The target is the ATP-binding subunit of a bacterial ABC-family toluene transporter. Its site combines helical leucines, charged side chains and exposed backbone.

Target sequence: MGFVAQLKHVDFGYNDRLILEDISLDIPKGKVVSVMGGSGSGKTTLLRLMCGQYAVNRGDVQVLGQNVVTASTQQLYAFRKKIGVLFQFGALFTDLNVFENVAFPLREHTNLSEAAIRDLVLLKLHAVGLRGASNLFPSEISGGMSRRVALARAIALDPELIFYDEPFAGLDPISLGITANLIRTLNDALGATSVVVTHDIHESFAISDHVIVIANGKVLAQGSPAEVEANQDPYVQQFIKGLPEGPVKFHYPARNLQEDFA

Starting nanobody: QWQLVESGGGLVQAGGSLRLSCTASGFTFSIRLMGWYRQTAGNEREWVALIFSGGGTHYADSVKGRFTISRDNAKNTVYLQMNSLKPEDTAVYYCTAAARREGSELYEFYWGQGTPVTVSS

The predicted pose of the binder on its target:
Amino acid sequence: MGFVAQLKHVDFGYNDRLILEDISLDIPKGKVVSVMGGSGSGKTTLLRLMCGQYAVNRGDVQVLGQNVVTASTQQLYAFRKKIGVLFQFGALFTDLNVFENVAFPLREHTNLSEAAIRDLVLLKLHAVGLRGASNLFPSEISGGMSRRVALARAIALDPELIFYDEPFAGLDPISLGITANLIRTLNDALGATSVVVTHDIHESFAISDHVIVIANGKVLAQGSPAEVEANQDPYVQQFIKGLPEGPVKFHYPARNLQEDFA
Amino acid sequence: QWQLVESGGGLVQAGGSLRLSCTASGFTFSIRLMGWYRQTAGNEREWVALIFSGGGTHYADSVKGRFTISRDNAKNTVYLQMNSLKPEDTAVYYCTAAARREGSELYEFYWGQGTPVTVSS
């Protein structure tokens, strides 16, 4: 029905280099949306713009009814309470156990009693399968478990919109499958919207309602997983199929061999 | 001005059933979480069942399998179907809703006045 985020003609970059060029897109409410692209595509930059972390060179960025480009510091602070973010390398606080890592946003951003905080934290840990690990410290759990604790922390405040920055990176196949399923099931259970920035094709297509493909700072394709799979753009096909030949070339541009060996 | 209006409490024999309902009104934005807590004299409120706006449910171990929570998002109403009631379920049952205060976006729990439930042996 509606959109939780709308970008209109967004340029972002530095004086002599655009990272994002003329980006226009909509994030549908209640959906899991994947933003896909290779390294250097601009997908992480796009996520961070929607979180209000950058000023743009041109265009408008509306998220949850807030124009994050023109927002005051106070407005951005209030806005960020409504979103959850799982950063790719967002470390847990090593001096806090699992429980206290998830409790941290609740203690910082609510006036809830300790009993209410305990109830919410344990519910969130249960949702990611780690209620039994609540007393363990980050040094005592696997990397996959750490990712799930960080996810519980990201959803601690029951956000309306959740951003995932490369949530599948570095995970073994079992942990990857668990994380993908959690993104889908938590989105639906919480009544949230999720934006997943990733280059993991199989898992993203399996869980997403909508897919956006970005390359060289531009939107190349968007639609359902099926519509994107059918998109005839050679770059899109090279990316989603992992083809060794295509618009991204194996050889770095060079003179022909005769010129170098003459 | 926000309100949480509870109904459905009362006196019932052990093994019986009751259905509680709670309607929220006057909230300017969507309620993320609704549910029920209960309180016996001299004790803190304890959660019983919670339901998120997307329909995800959670139950205290003491009521799992006997109580069912549901919600109607269009009416901002939450229901608690309580079956196979035991004397230890006797308590004042409080409806709760979790939502952000407009402006500050501070996440808060809001509480009804409570509805007494007495389960006789």
């Amino acid at each position: 029905m509606g959109f939780v985020a709308q970008l209109k003609h967004v340029d972002f970059g530095y004086n002599d280099r655009l990272i994002l060029e003329d980006i226009s897109l909509d994030i549908p409410k209640g959906k899991v949306v994947s933003v896909m692209g290779g390294s250097g595509s601009g997908k992480t930059t796009l996520l961070r713009l929607m979180c209000g972390q950058y000023a743009v060179n041109r265009g408008d960025v509306q998220v949850l009814g807030q124009n994050v480009v023109t927002a005051s510091t106070q407005q951005l602070y209030a806005f960020r309470k409504k979103i959850g973010v799982l950063f790719q390398f967002g470390a847990l606080f090593t001096d806090l156990n699992v429980f206290e890592n998830v409790a941290f946003p609740l203690r910082e951003h609510t006036n809830l009693s300790e009993a209410a905080i305990r109830d919410l934290v344990l519910l969130k840990l249960h949702a990611v399968g780690l209620r039994g690990a609540s007393n363990l410290f980050p040094s005592e759990i696997s990397g996959g478990m750490s990712r799930r604790v960080a996810l519980a922390r990201a959803i601690a405040l029951d956000p309306e919109l959740i951003f995932y920055d490369e949530p599948f990176a570095g995970l073994d196949p079992i942990s990857l499958g668990i994380t993908a399923n959690l993104i889908r099931t938590l989105n639906d259970a919480l009544g949230a919207t999720s934006v997943v920035v990733t280059h993991d094709i199989h898992e993203s297509f399996a869980i997403s309602d909508h897919v956006i493909v970005i390359a060289n700072g531009k939107v190349l394709a968007q639609g359902s997983p099926a519509e994107v799979e059918a998109n005839q753009d050679p770059y899109v096909q090279q990316f989603i199929k992992g083809l060794p030949e295509g618009p991204v070339k194996f050889h770095y541009p060079a003179r022909n061999l005769q010129e170098d060996f003459a | 001005q926000w309100q949480l209006v509870e109904s459905g409490g009362g006196l019932v024999q052990a093994g019986g059933s009751l259905r509680l309902s709670c309607t929220a009104s006057g909230f300017t934005f969507s309620i993320r979480l609704m549910g029920w807590y209960r309180q016996t004299a001299g004790n803190e409120r304890e959660w019983v069942a919670l339901i998120f706006s997307g329909g995800g449910t959670h139950y205290a171990d003491s009521v799992k399998g006997r109580f069912t929570i549901s919600r109607d998002n269009a009416k901002n109403t939450v229901y608690l179907q309580m079956n196979s009631l035991k004397p230890e379920d006797t308590a004042v049952y409080y409806c709760t809703a979790a939502a952000r205060r407009e402006g500050s976006e501070l996440y808060e729990f809001y509480w009804g006045q409570g509805t007494p439930v007495t389960v006789s042996s």

Numbering is sequential along each chain, with no antibody scheme. All structures and outcomes are computed, and none has been confirmed by experiment. Every edit is made in the nanobody, and each mutant is compared with the parent sequence, the best design so far.

Ser104 in CDR3 hydrogen-bonds through its backbone to target Lys81. Is a mutant with asparagine in place of Ser104 worse at binding?

Prediction: No, it is better, and the edit is kept. The backbone bond persists, while binder Tyr107 stops touching target Leu157. These contacts do not explain the gain.

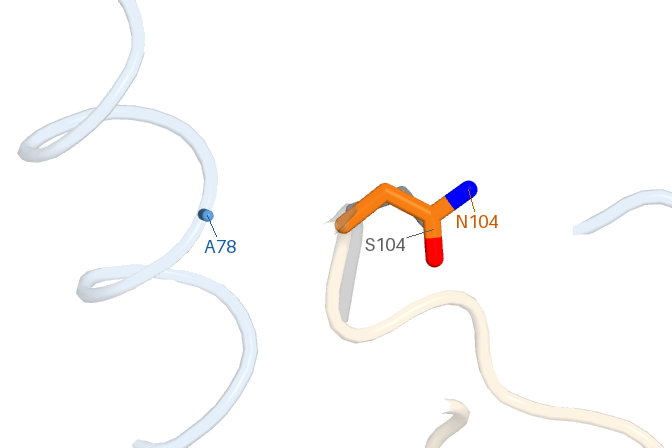
Asparagine (orange) in place of Ser104 (gray), with target Ala78 (blue). Here and below, any dashes link polar atoms that lie close in one sampled model; only those that persist from model to model count as bonds in the text.

Glu105 lies against target Ala78, Lys81 and Lys82, forming a salt bridge with Lys82. What is the net effect of tryptophan in place of Glu105?

Prediction: A large loss in binding. No reliable complex emerges, plausibly because a bulky, neutral ring cannot pair with lysine as a carboxylate does.

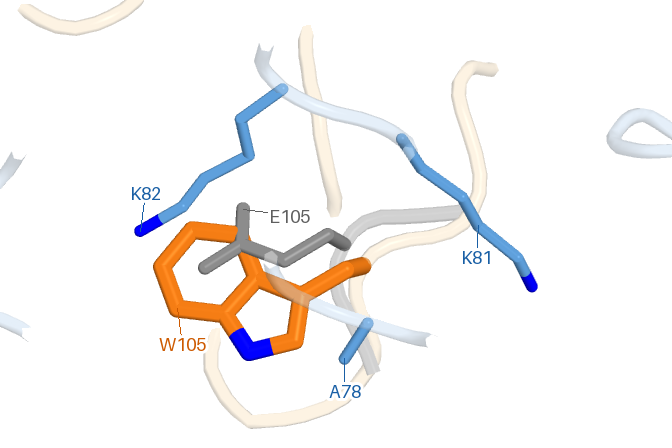
Tryptophan in place of Glu105, with target Ala78, Lys81 and Lys82.

Phe52 in CDR2 rests on target Asp158 and Leu190. Does histidine in place of Phe52 sacrifice binding strength?

Prediction: Yes, a great deal. Histidine keeps only Leu190, and binder Asn104 and Glu105 lose their bonds to the target lysines. The smaller, more polar ring may seat the whole binder less well.

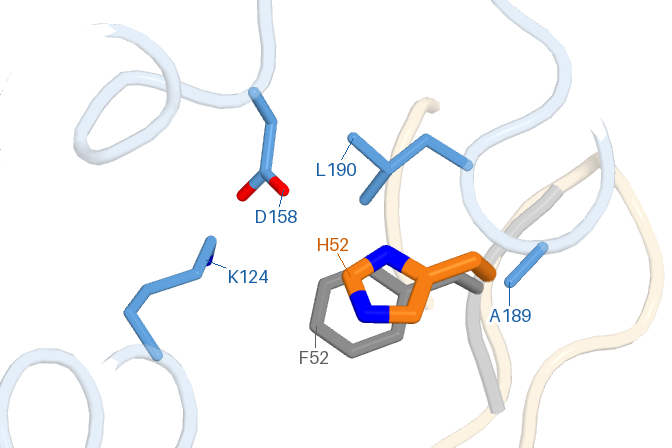
Histidine in place of Phe52, with target Asp158 and Leu190.

Ser30 grazes target Glu160, and Gly54 shares a backbone hydrogen bond with target Ala189. Do proline in place of Ser30 and leucine in place of Gly54 undermine the parent sequence's binding?

Prediction: Yes, severely, and the binder's placement becomes uncertain. Proline may distort CDR1, or leucine may crowd the CDR2 turn.

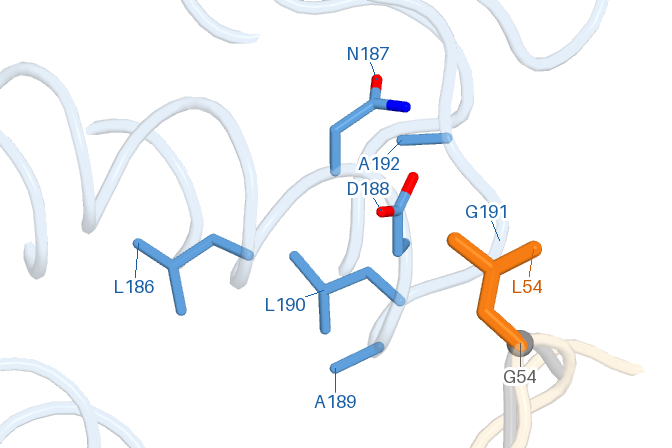
Leucine in place of Gly54, overlaid on the parent's pose near target Ala189.

Gly55 also bonds backbone to backbone with target Ala189. Is a mutant with arginine in place of Gly55 worse at binding?

Prediction: Yes, far worse. The bond disappears and arginine only brushes Ala189, suggesting that this turn needs glycine's conformational freedom.

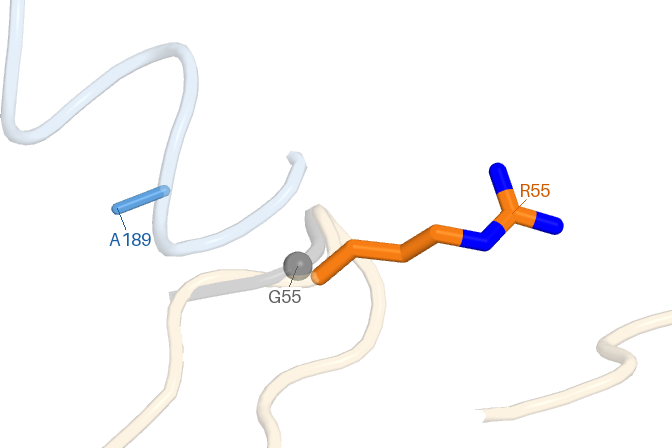
Arginine in place of Gly55, with target Ala189.

Tyr107 leans on target Asp158 and hydrogen-bonds to it. What is the net effect of asparagine in place of Tyr107?

Prediction: A large loss in binding, with no dependable pose. Asparagine can donate hydrogen bonds, but probably lacks the reach and packing surface needed here.

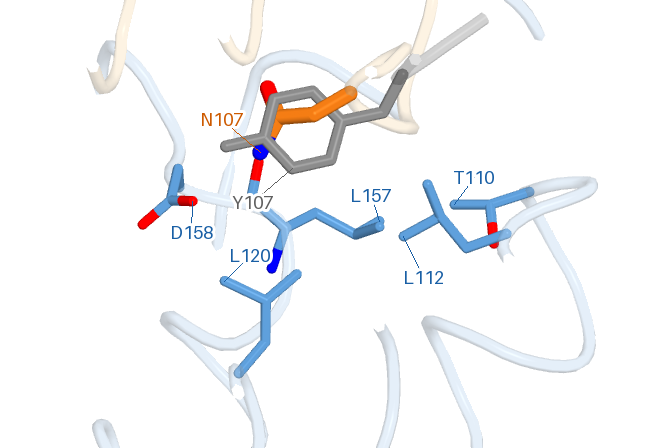
Asparagine in place of Tyr107, overlaid on the parent's pose near target Leu157 and Asp158.

Arg100 touches target Lys82 and hydrogen-bonds to the target backbone at Lys81, Leu157 and Asp158. Does glutamine in place of Arg100, together with asparagine in place of Tyr107, sacrifice binding strength?

Prediction: Yes, heavily, and no convincing complex forms. The tyrosine edit does this alone, so glutamine's own effect is unknown.

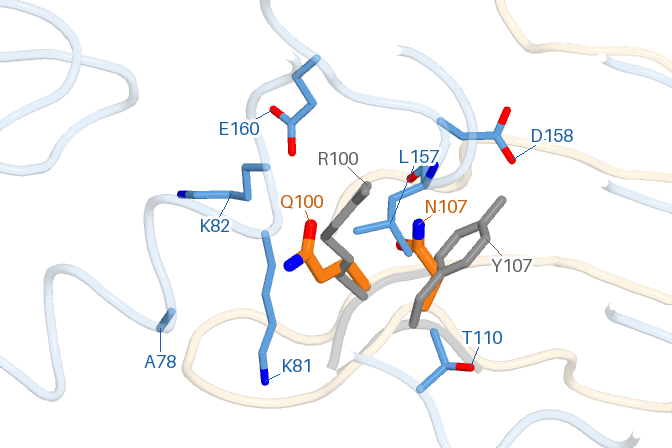
Glutamine in place of Arg100 and asparagine in place of Tyr107, overlaid on the parent's pose near target Lys81 and Asp158.

Leu50 contacts target Leu123, while Phe109 meets target Leu112 and Leu120. Do tryptophan in place of Leu50 and leucine in place of Phe109 undermine what the parent sequence does well?

Prediction: No, they build on it, and both are kept. Trp50 spans target Leu120 and Leu123, while Leu109 retains Leu112. Binder Leu33 and Phe52 gain contact with Leu123 as binder Trp47 loses it. At target Asp158, Leu33 gains contact, Phe52 loses it, and binder Arg32 gives up its bond to the backbone. Shifting bulk between the positions may fit the target's leucines better.

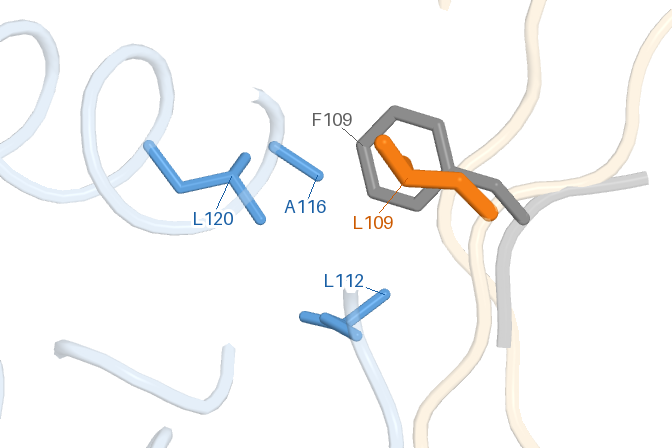
Leucine in place of Phe109, with target Leu112, Ala116 and Leu120.

Ala98 scarcely reaches target Asp158, and Leu109 sits against target Leu112. Is a mutant with aspartate in place of Ala98 and isoleucine in place of Leu109 worse at binding?

Prediction: Yes, much worse, with no trustworthy placement. Repulsion from Asp158 is a plausible cause, though isoleucine's branching could also disturb packing.

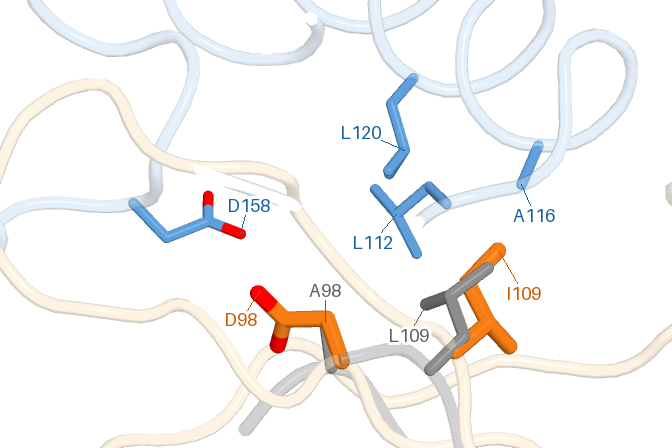
Aspartate in place of Ala98 and isoleucine in place of Leu109, overlaid on the parent's pose near target Leu112 and Asp158.

Gly56 shares a backbone hydrogen bond with target Ala189. Tyr107, still bonded to target Asp158, now also contacts target Thr110, Leu112, Leu120 and Leu157. What is the net effect of asparagine in place of both Gly56 and Tyr107?

Prediction: A large loss in binding, leaving the pose unresolved. Losing tyrosine could account for it, so little is learned about Gly56.

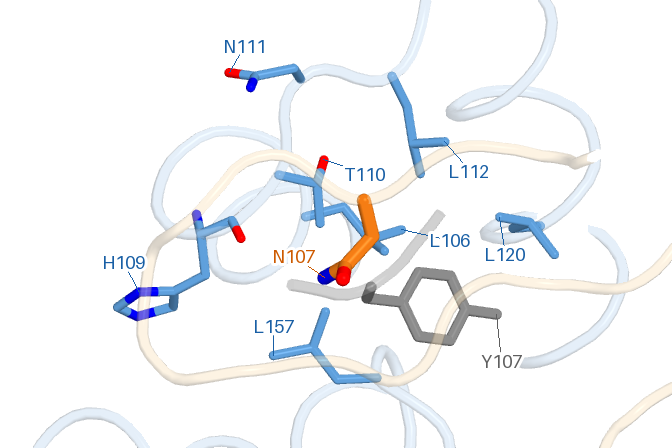
Asparagine in place of Tyr107, overlaid on the parent's pose near target Thr110, Leu112 and Leu120.

Trp50 covers target Leu120 and Leu123, and Arg100 bonds to the target backbone. Do tyrosine in place of Trp50 and valine in place of Arg100 sacrifice binding strength?

Prediction: Yes, a great deal. Tyrosine keeps only Leu123, and valine merely skims target Leu157, with neighbouring contacts also shifting. Reduced packing, lost hydrogen bonds or both may be responsible.

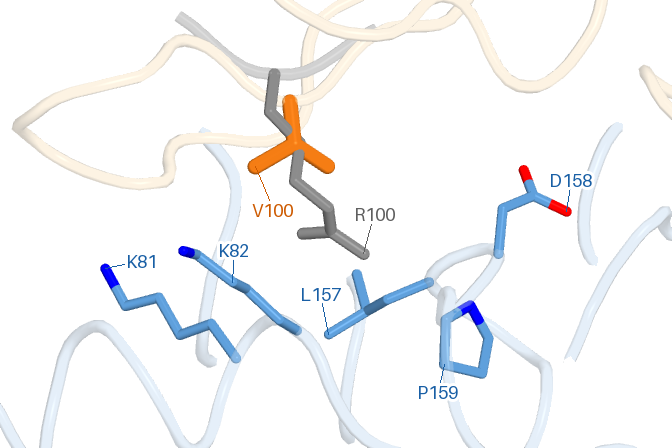
Valine in place of Arg100, with target Lys81, Leu157 and Asp158.

Binder Leu106 lightly brushes target Lys81, His109, Thr110 and Asn111. Does methionine in place of Leu106 undermine the parent sequence's binding?

Prediction: No, it roughly keeps pace, and leucine stays. Methionine settles against Thr110, but exchanging similar hydrophobic side chains seems to matter little here.

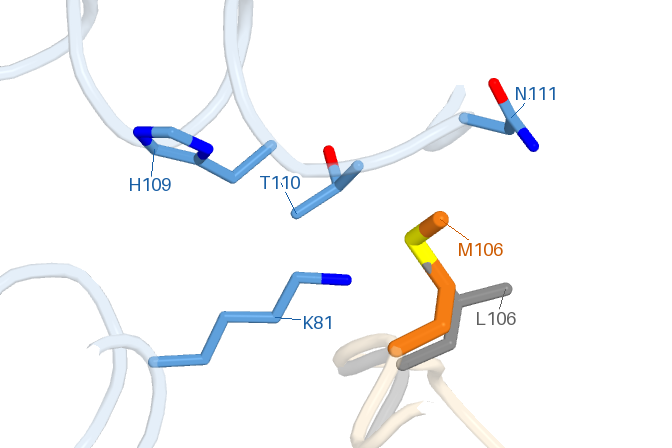
Methionine in place of binder Leu106, with target His109, Thr110 and Asn111.

Tyr107 still lies among the target's leucines, bonded to target Asp158. Does asparagine in place of Tyr107, alone, make the current parent sequence worse at binding?

Prediction: Yes, far worse, again without a credible pose. The repacked interface apparently still depends on tyrosine's ring, its hydroxyl or both.

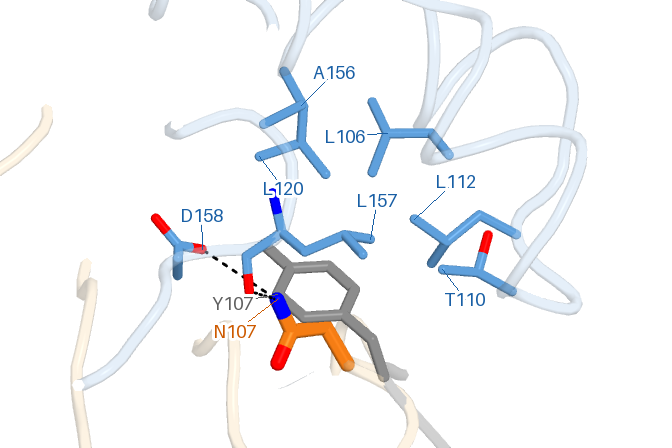
Asparagine in place of Tyr107, with target Leu112, Leu120, Leu157 and Asp158.

Leu33 contacts target Leu123 and Asp158, and Gly56 bonds to target Ala189. What is the net effect of valine in place of Leu33 and threonine in place of Gly56?

Prediction: A large loss in binding, with no clear docking arrangement. Valine may be too short, or threonine may strain the turn.

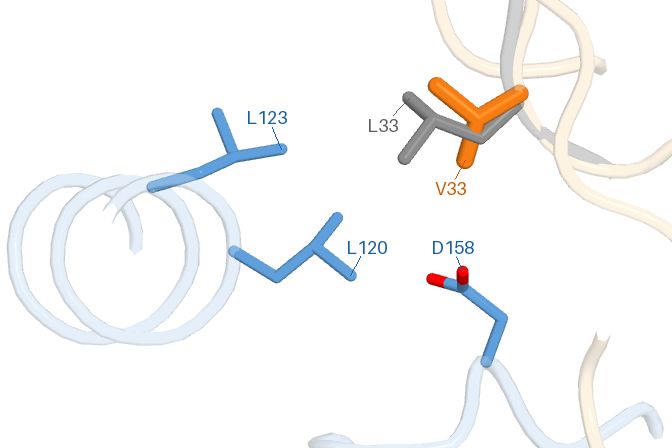
Valine in place of Leu33, overlaid on the parent's pose near target Leu123 and Asp158.

Arg100 bonds to the target backbone, and Asn104's backbone bonds to target Lys81. Do serine in place of Arg100 and phenylalanine in place of Asn104 sacrifice binding strength?

Prediction: Yes, severely. Serine makes no lasting contact, phenylalanine just grazes target Ala78, and binder Glu105 loses its salt bridge. Either edit could be loosening this stretch of CDR3.

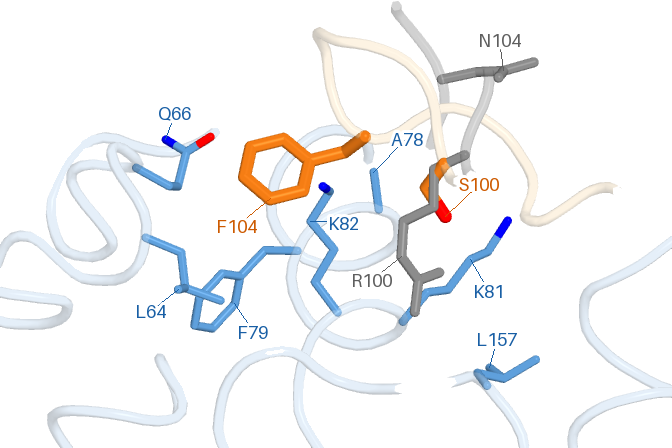
Serine in place of Arg100 and phenylalanine in place of Asn104, with target Ala78, Lys81 and Lys82.

Leu109 rests on target Leu112. Does phenylalanine in place of Leu109 undermine the parent sequence's binding?

Prediction: Yes, it does, and leucine stays. Phenylalanine adds contacts with target Ala116 and Leu120, but binder Trp50 loses Leu120 and binder Leu33 loses target Asp158. The two aromatic side chains probably compete for space, making leucine the better partner for Trp50.

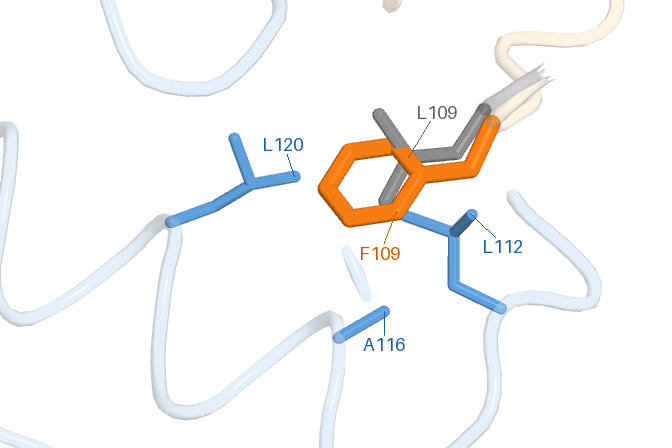
Phenylalanine in place of Leu109, with target Leu112, Ala116 and Leu120.

The best design carries tryptophan in place of Leu50, asparagine in place of Ser104 and leucine in place of Phe109. Its interface is modelled with confidence, and it is predicted to bind far better than the starting nanobody.

Final sequence: QWQLVESGGGLVQAGGSLRLSCTASGFTFSIRLMGWYRQTAGNEREWVAWIFSGGGTHYADSVKGRFTISRDNAKNTVYLQMNSLKPEDTAVYYCTAAARREGNELYELYWGQGTPVTVSS

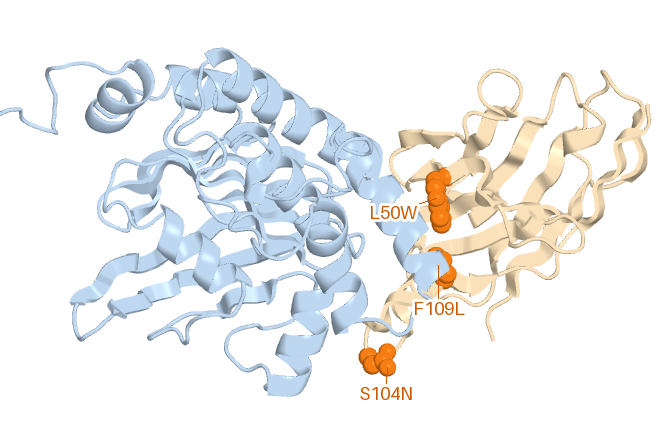
The final complex, with the target pale blue, the binder pale orange and the changed side chains as orange spheres.

The predictions favor hydrophobic cover for target Leu112, Leu120 and Leu123 without crowding, supplied by binder Trp50 with the smaller Leu109, alongside Leu33 and Phe52. They favor tyrosine at binder position 107 to reach target Asp158, glutamate at 105 to pair with target Lys82, and asparagine over serine at 104. Position 106 accepts leucine or methionine.

Exposed target backbone is met by binder Arg32, Arg100 and the glycine turn at 54 to 56, although of these only Gly55 is edited alone. The predictions argue against enlarging that glycine, making position 52 more polar, shortening Tyr107, trading Glu105's charge for bulk, or pairing Phe109 with Trp50.